Side-chain replacements in a minibinder against a histidine triad protein

A tryptophan in a glycine-rich loop marked one side of the site studied here, which extended across a strand and several helices bearing acidic residues. The target was a histidine triad protein from Gammaproteobacteria, possibly a single domain of it, and the binder was a helical minibinder of 89 residues. All structures were computer models, and effects on binding were predicted from them rather than measured.

Target sequence: MDGPVNFELHERLEADTYHIGDFPLCKVLLMNDQRFPWFILVPRKGQMTELYHLTEEDRVSYIQETSFLSQKIMDAFSGHKLNVATLGNVVPQLHIHHVVRYRDDAAWPGPVWGFGEAVPYTDEVLKERLSRLSLLKGELFTPTQFLKDLLEN

Starting binder: MSRAERALERAAETLRRAHEISPEEAERRFEEILEDLDGLITVRERLHAYYEVKAAGPEAIPRLIRRLRRIYEVRESPDPEVRRRQTWI

The predicted pose of the binder on its target:
């Protein structure tokens, strides 16, 4: 089991996101920017800055988790494209962005990184957006208590 | 000094003394900080922080206080470049 003994989420990632659940390897975060359905996977392995640093076993787990998340969020949000990227120039801790894109979204056709200013979720938009993730249920995804309460209330 | 600045000052003091106070005292101080930030960050942001403490335990409190400081500092920064760079992660 990949525990948190040597893993701590970078303070920028923690501050700028909602933690909505976990896969066996990755922490699942929602970027606090209501302009885009924007999810981040963070493998819970200490001192990882690149995907190729992961062991072969962890890379297999990562591919399963990113594939599952990608399919579910594209379905839930009826996305036009999914942008998947790892950057790391400001936050070197390994994290992989998954951004659902629409031809009429705020940044189309450009990337979302560095575009404009983040718009924090209002309570209404956050609840509406995360309510679509009821389909994210699966034996591998464990929602946080925050997500459970948001969806049940 | 604004309510937010007072809350952040109390948060800084709690961080400096984190190893000197009991887990129960640390949690109580964290909840007081959340109350002081009422109206300054969203209800969902406060609730999220609260659940993260309950899940991770009081050892997470210093990290979560730094999170609240960052939310406030970026959102209230007079420099639009600071606010724009928030998405540079």
């Amino acid at each position: 089991m990949d525990g948190p003994v040597n893993f701590e989420l970078h303070e920028r990632l923690e501050a700028d996101t909602y933690h909505i659940g976990d896969f066996p390897l990755c922490k699942v975060l929602l970027m606090n920017d209501q302009r885009f359905p924007w999810f981040i996977l963070v493998p819970r392995k200490g001192q990882m800055t690149e995907l190729y640093h992961l062991t072969e076993e962890d890379r297999v787990s990562y591919i399963q988790e990113t594939s599952f998340l990608s399919q579910k969020i594209m379905d839930a949000f009826s996305g036009h494209k999914l942008n998947v990227a790892t950057l790391g120039n400001v936050v070197p801790q390994l994290h992989i962005h998954h951004v659902v894109r629409y031809r009429d979204d705020a940044a189309w056709p450009g990337p979302v990184w560095g575009f404009g200013e983040a718009v924090p979720y209002t309570d209404e938009v956050l609840k509406e957006r995360l309510s679509r993730l009821s389909l994210l249920k699966g034996e591998l995804f464990t929602p946080t208590q925050f997500l459970k309460d948001l969806l049940e209330n | 000094m604004s309510r937010a600045e007072r809350a952040l000052e109390r948060a800084a003091e709690t961080l400096r003394r984190a190893h000197e106070i009991s887990p129960e005292e640390a949690e109580r101080r964290f909840e007081e900080i959340l109350e002081d930030l009422d109206g300054l960050i969203t209800v969902r942001e406060r609730l999220h922080a609260y659940y993260e403490v309950k899940a991770a335990g009081p050892e997470a409190i210093p990290r979560l206080i730094r999170r609240l400081r960052r939310i406030y500092e970026v959102r209230e920064s007079p420099d639009p470049e600071v606010r724009r760079r928030q998405t540079w992660i």

Each step was made on the best design so far, called the current lead, and compared with it. Replaced residues belong to the binder, and the partners they touch belong to the target.

(1) Arg70Asn replaced a helix 4 arginine that formed a salt bridge with Asp16 and lay against Arg12 and Ala15. Introduced into the starting design, it produced a predicted loss in binding. The variant could not be placed reliably, perhaps because a short, neutral amide could not supply the reach and charge of arginine.

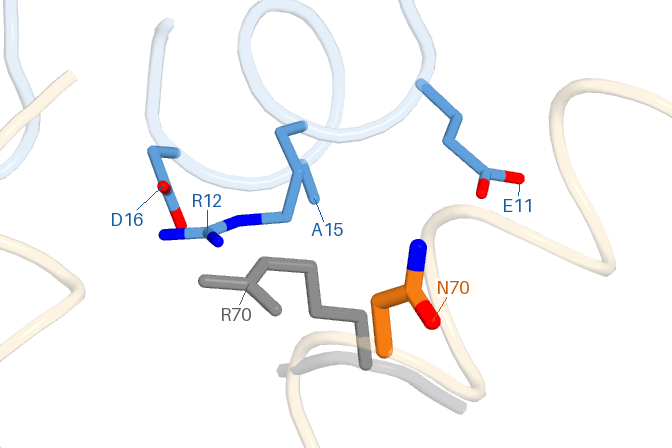
Arg70Asn near target Glu11, Arg12, Ala15 and Asp16, with the old side chain gray, the new one orange and target residues blue. In every panel, a dashed line is a polar contact in that particular model; the text goes by what most predictions agree on, which may be fewer bonds.

(2) Arg83Leu exchanged a helix 5 residue that was salt-bridged to Glu117. Introducing it greatly increased the predicted affinity, and the variant became the current lead. Leucine rested against Glu117 and Pro120 and made a backbone hydrogen bond with Ala118, while binder Thr42 and Val43 gained hydrogen bonds to Asp123. This new seating may have outweighed the lost ion pair.

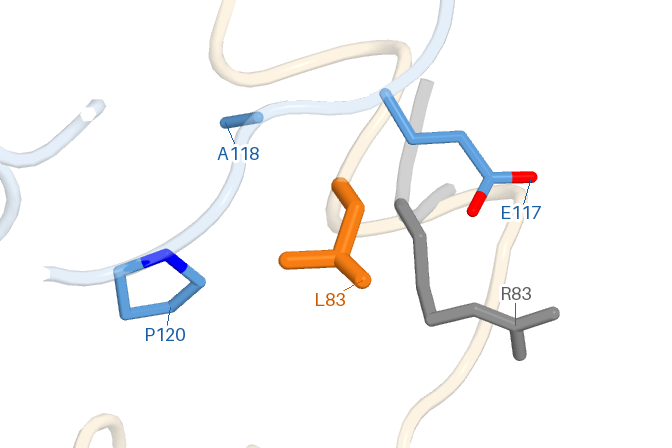
Arg83Leu with target Glu117, Ala118 and Pro120.

(3) Thr87Leu altered a helix 5 threonine that hydrogen-bonded to the Gly114 backbone and touched Glu117 and Ala118. The replacement hurt modelled binding and was dropped. Leucine reached Trp38, but the bond to Gly114 disappeared, as did that between binder Leu83 and Ala118. The small hydroxyl-bearing side chain probably suited this loop better than added bulk.

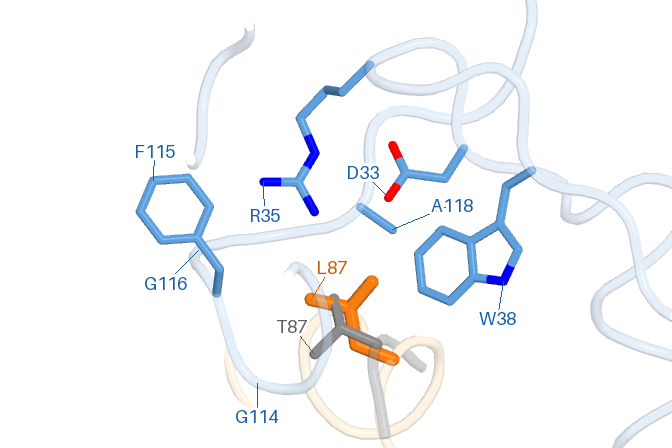
Thr87Leu with target Trp38, Gly114, Ala118 and their neighbours.

(4) Glu52Tyr, Arg84Tyr and Ile89Val were made together. Glu52 had hydrogen-bonded to His19, Arg84 had paired with Glu117, and the terminal Ile89 had contacted Leu13, Asp16, Met31 and Val91. According to the prediction, the variant bound far worse than the current lead. No dependable pose emerged, so the loss could not be traced to one replacement.

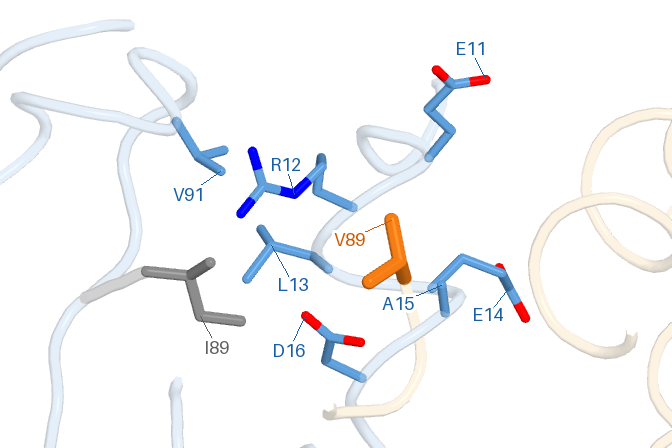
Ile89Val, laid onto the earlier design's pose, with target Glu11 to Asp16 and Val91.

(5) Glu45Trp, Leu64Phe and Arg75Ser were combined. Glu45, in helix 3, had only grazed Tyr18, Tyr121 and Asp123; in helix 4, Leu64 had brushed Glu14 and Arg75 had bonded to the Tyr121 backbone. The binder bearing all three was expected to stick far less well. Its placement was uncertain, leaving the effects of aromatic bulk and the shortened arginine unresolved.

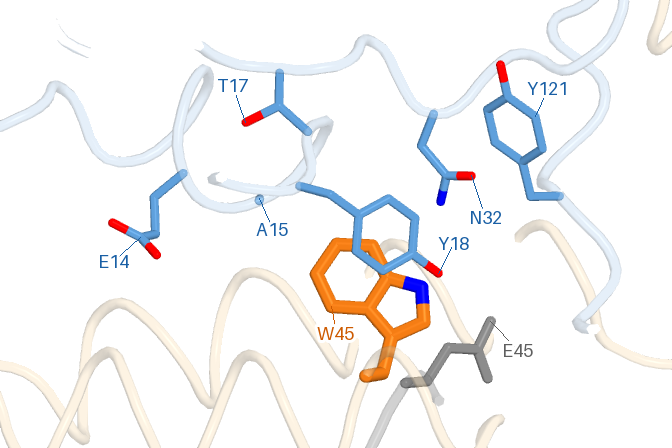
Glu45Trp, laid onto the earlier design's pose, near target Tyr18, Asn32 and Tyr121.

(6) His48Gln replaced a helix 3 histidine that lay against Tyr18 and Phe146 and hydrogen-bonded to the His19 backbone. In the current lead, it produced a large predicted loss in binding, and no convincing complex was obtained. Glutamine can also form hydrogen bonds, but it lacks the flat ring that presumably fitted these aromatic neighbours.

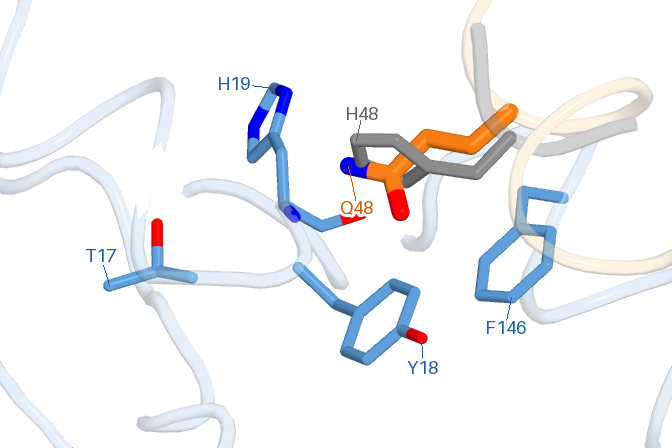
His48Gln with target Thr17, Tyr18, His19 and Phe146.

(7) Leu64Gln changed the leucine that had only brushed Glu14. Introducing it increased the computed affinity, and it was carried forward. Glutamine hydrogen-bonded to Glu14, and a donor plausibly suited that carboxylate better than a hydrocarbon did, even though binder Arg44 and Arg67 gave up some contacts.

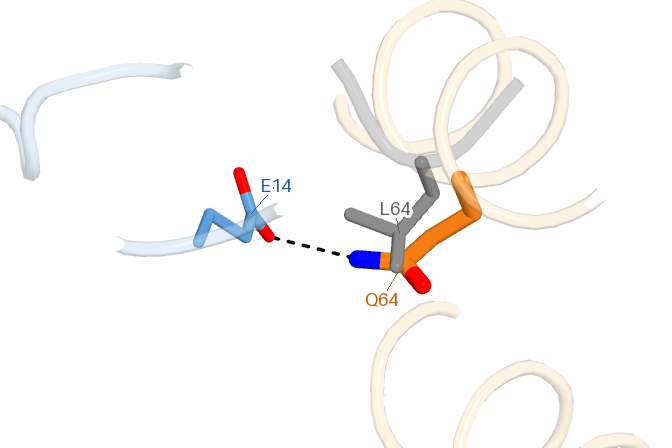
Leu64Gln with target Glu14.

(8) Arg63Ala removed a helix 4 side chain that formed salt bridges with Glu8 and Glu14. The replacement helped predicted binding and joined the current lead. Alanine scarcely reached Glu14, and nothing was gained elsewhere, so the contacts did not explain the improvement.

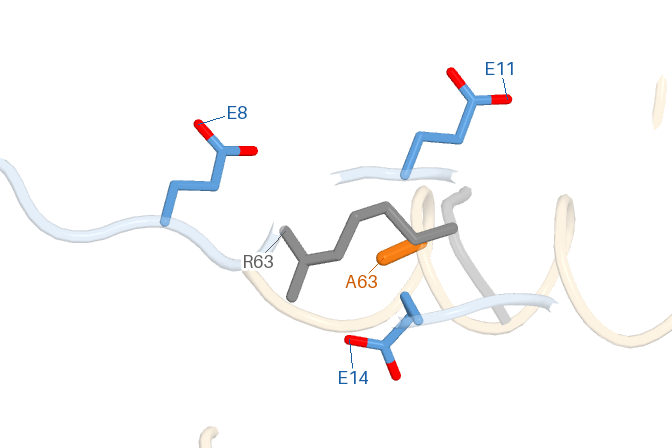
Arg63Ala with target Glu8, Glu11 and Glu14.

(9) Arg46Leu, Leu83Arg and Trp88Leu came together. Arg46, in helix 3, had no persistent partner, Leu83 touched Glu117, Ala118 and Pro120, and Trp88, in the terminal loop, lay against Trp113 and Gly114. The variant was predicted to bind better and became the current lead. Leu46 also lacked a steady partner, Arg83 recovered its salt bridge, and Leu88 kept both loop contacts. Binder Arg44 gained packing against Tyr18 and Leu150, and Glu45 bonded to Asn32. No single replacement could be credited, and the benefit of Leu83 may have depended on its context.

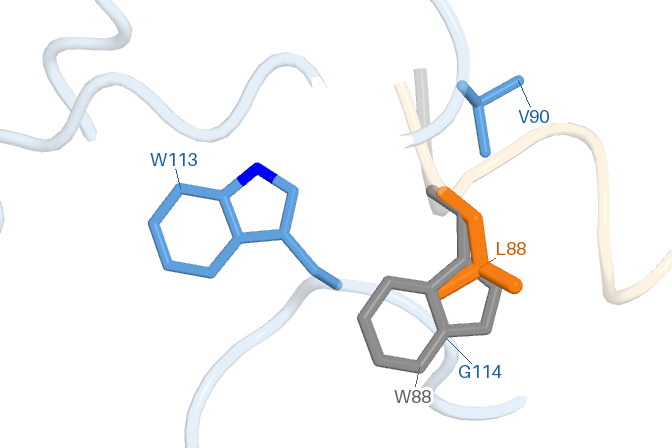
Trp88Leu with target Val90, Trp113 and Gly114.

(10) Arg83Met replaced the restored arginine, which was paired with Glu117. The binder bearing it was predicted to stick far less well than the current lead. Methionine still touched Glu117, but binder Gln86 lost its hydrogen bond to Asp16. Methionine made neither the ion pair of arginine nor the Pro120 and Ala118 contacts of leucine, which may explain the loss.

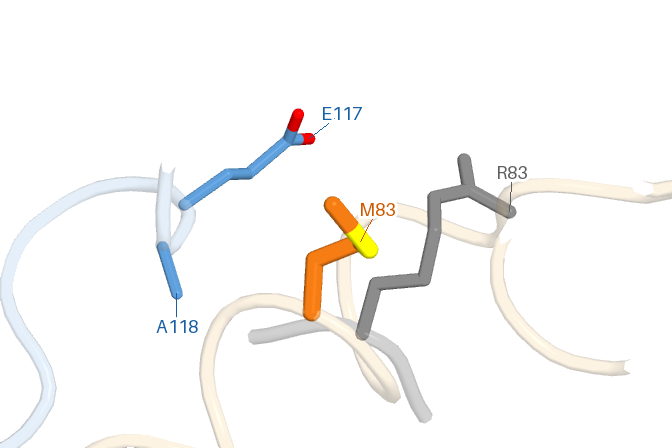
Arg83Met with target Glu117 and Ala118.

(11) Leu88Phe put an aromatic ring in place of the leucine lying against Trp113 and Gly114. It produced essentially no net change in predicted binding, and leucine was retained. Phenylalanine touched the same residues, suggesting that this surface accepted more than one large hydrophobic side chain.

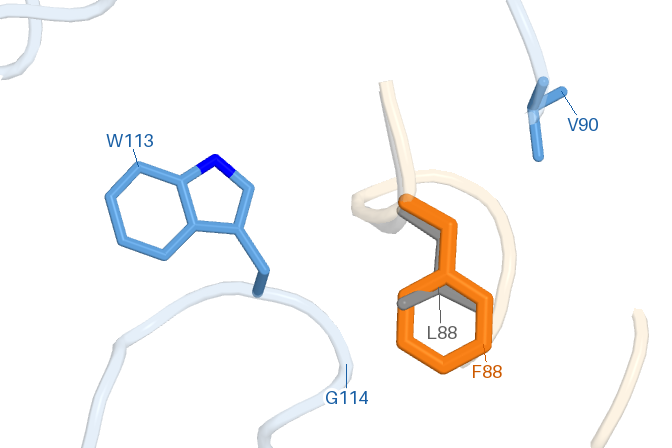
Leu88Phe with target Val90, Trp113 and Gly114.

(12) Glu45Arg, Arg67Phe and Arg75Leu were combined. Glu45 had bonded to Asn32, Arg67 in helix 4 had bonded to the backbone of Glu14 and Thr17, and Arg75 had touched Pro120. Introducing the set greatly decreased the predicted affinity. Arg45 bonded to that stretch of backbone instead, Phe67 touched only Ala15, and Leu75 had no steady partner. Binder Arg44 also lost its salt bridge with Asp123, so several disruptions may have contributed.

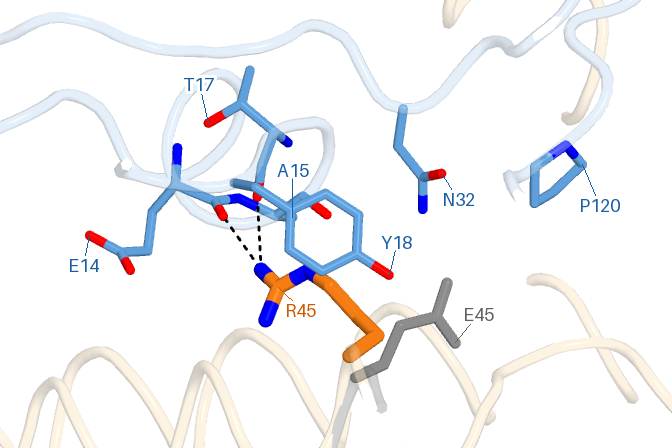
Glu45Arg with target Glu14, Ala15, Thr17, Tyr18, Asn32 and Pro120.

(13) Gln64Lys placed a positive charge where glutamine had hydrogen-bonded to Glu14. It neither helped nor hurt modelled binding appreciably, and glutamine stayed. Lysine formed a salt bridge with Glu14, while binder Glu52 lost contact with His19. Either polar partner appeared to satisfy the carboxylate.

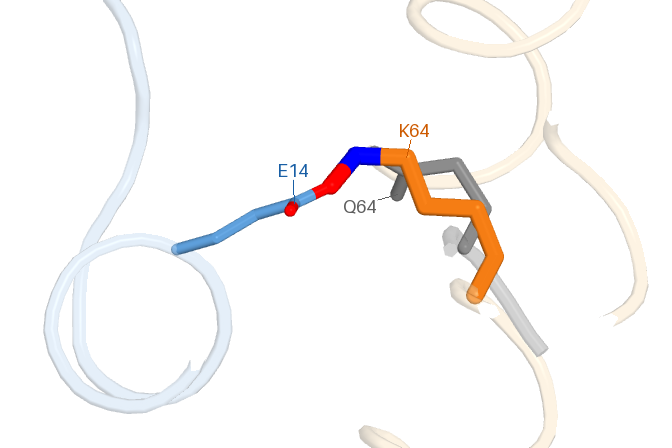
Gln64Lys with target Glu14.

(14) Arg70Glu, Arg83Glu and Leu88Ile were made together. Arg70 had lain against Arg12 and Ala15, Arg83 against Glu117, and Leu88 against Trp113 and Gly114. According to the prediction, the variant bound far worse. Glu70 paired with Arg12 but sat near Glu11, Glu83 lost steady contact, and Ile88 only skimmed the target's Leu87 and Val90. Repulsion from acidic residues and poorer loop packing were both plausible causes.

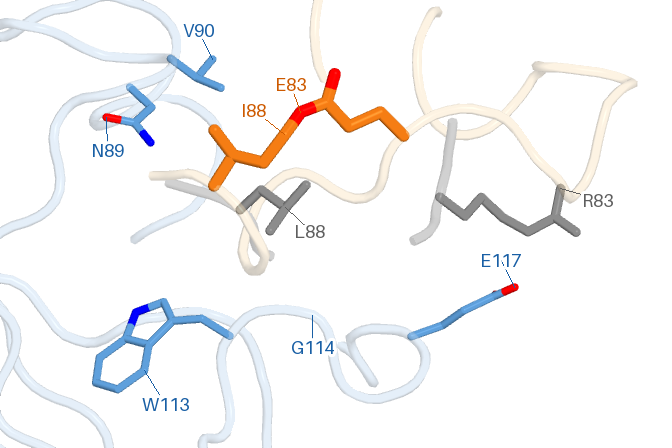
Leu88Ile and Arg83Glu with target Asn89, Val90, Trp113, Gly114 and Glu117.

(15) Glu52Arg, Arg75Trp and Ile89Pro were combined. Glu52 had bonded to His19, Arg75 had touched Pro120, and Ile89 had rested on Met31 and Val91 with a backbone bond to His95. This binder was expected to stick far less well. Arg52 paired with Glu14 but approached Lys27, and Trp75 lay on Ala118 and Pro120. Pro89 shifted to the target's Leu87, Val90 and Trp113, and binder Leu88 lost its loop contacts. A rearranged tail may have contributed, although proline was not tested alone.

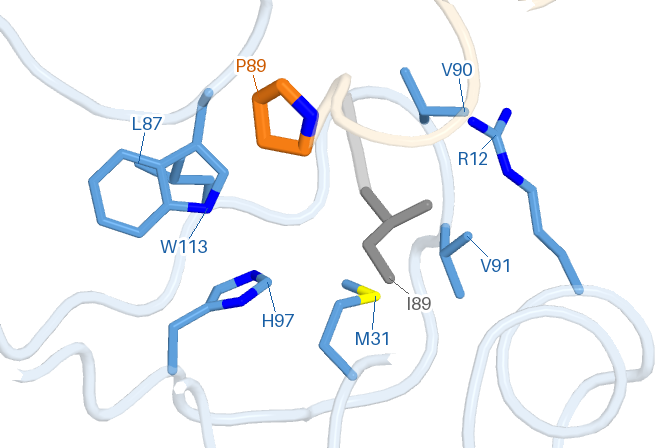
Ile89Pro near target Met31, Leu87, Val90, Val91 and Trp113.

(16) Tyr51Ser, Gln64Met and Leu88Gln came together. Tyr51, in helix 3, had covered Gln145, Phe146 and Asp149 and hydrogen-bonded to the last; Gln64 had bonded to Glu14, and Leu88 had lain against Trp113 and Gly114. The set produced a predicted loss in binding. Ser51 touched only Phe146, Met64 met Glu14 without a hydrogen bond, and Gln88 kept only Gly114. Any of these losses could have mattered.

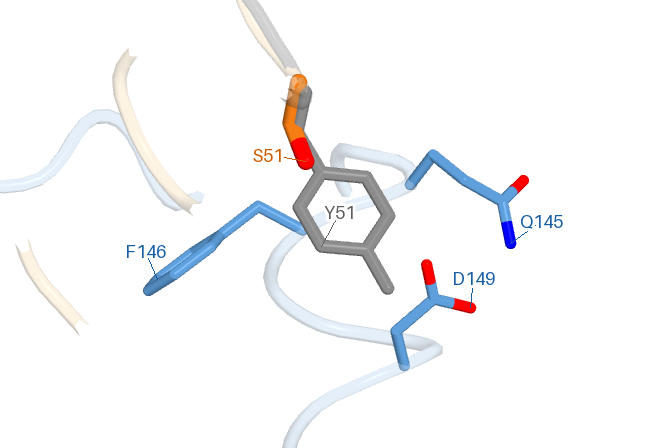
Tyr51Ser with target Gln145, Phe146 and Asp149.

(17) His48Asn replaced the histidine that contacted Tyr18, Phe146 and the His19 backbone. Introducing it decreased the predicted affinity. Asparagine kept both aromatic contacts but not the hydrogen bond, and binder Glu52 no longer packed against His19. Since glutamine had also fared poorly, the imidazole probably combined shape and bonding geometry in a way neither amide could.

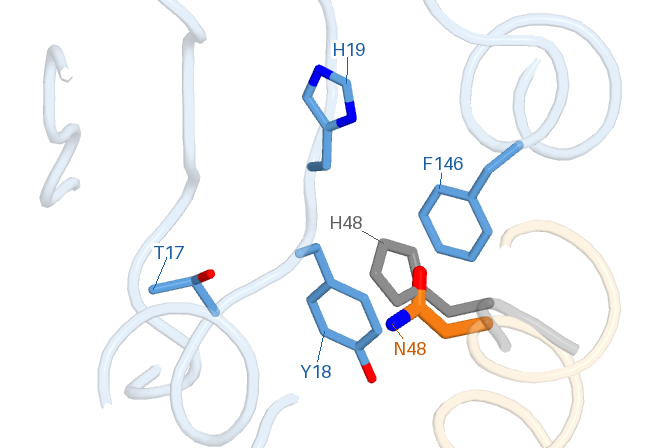
His48Asn with target Thr17, Tyr18, His19 and Phe146.

The best design overall was that of step 9, which carried Arg46Leu, Arg63Ala, Leu64Gln and Trp88Leu, with arginine back at position 83. Its interface was modelled with confidence, and it was predicted to bind far better than the starting design.

Final binder: MSRAERALERAAETLRRAHEISPEEAERRFEEILEDLDGLITVRELLHAYYEVKAAGPEAIPAQIRRLRRIYEVRESPDPEVRRRQTLI

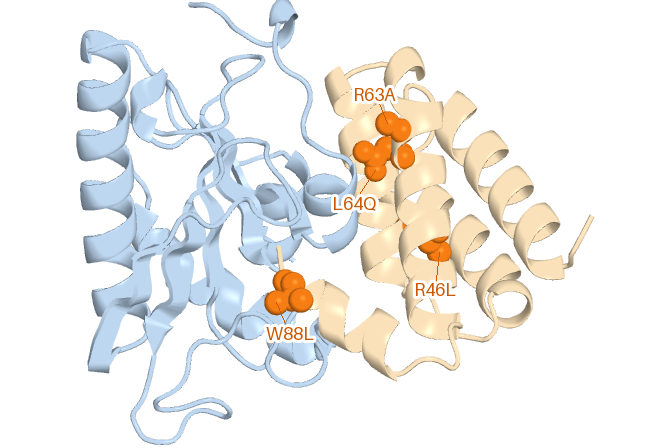
The final complex, with the target pale blue, the binder pale orange and side chains that differ from the start as orange spheres.

Against this target, the predictions favored histidine at binder position 48, beside Tyr18 and Phe146, and threonine at 87, bonded to the Gly114 backbone. They favored glutamine or lysine at 64 facing Glu14, alanine over arginine at 63, arginine over asparagine at 70, and leucine or phenylalanine at 88 against Trp113. Position 83 did well with arginine paired to Glu117 or, in an earlier context, with leucine reaching Pro120. Binder Arg44, Glu45, Tyr51, Glu52, Arg67, Arg75, Arg84, Gln86 and Ile89 completed the interface, although none was tested alone.

The predictions disfavored amides at 48, leucine at 87 and methionine at 83. With less certainty, because they arose in combinations, they also argued against acidic residues at 70 and 83, a small side chain at 51 and proline at 89. Extra salt bridges were not enough in themselves, and the favored designs combined hydrophobic packing with well-placed hydrogen bonds.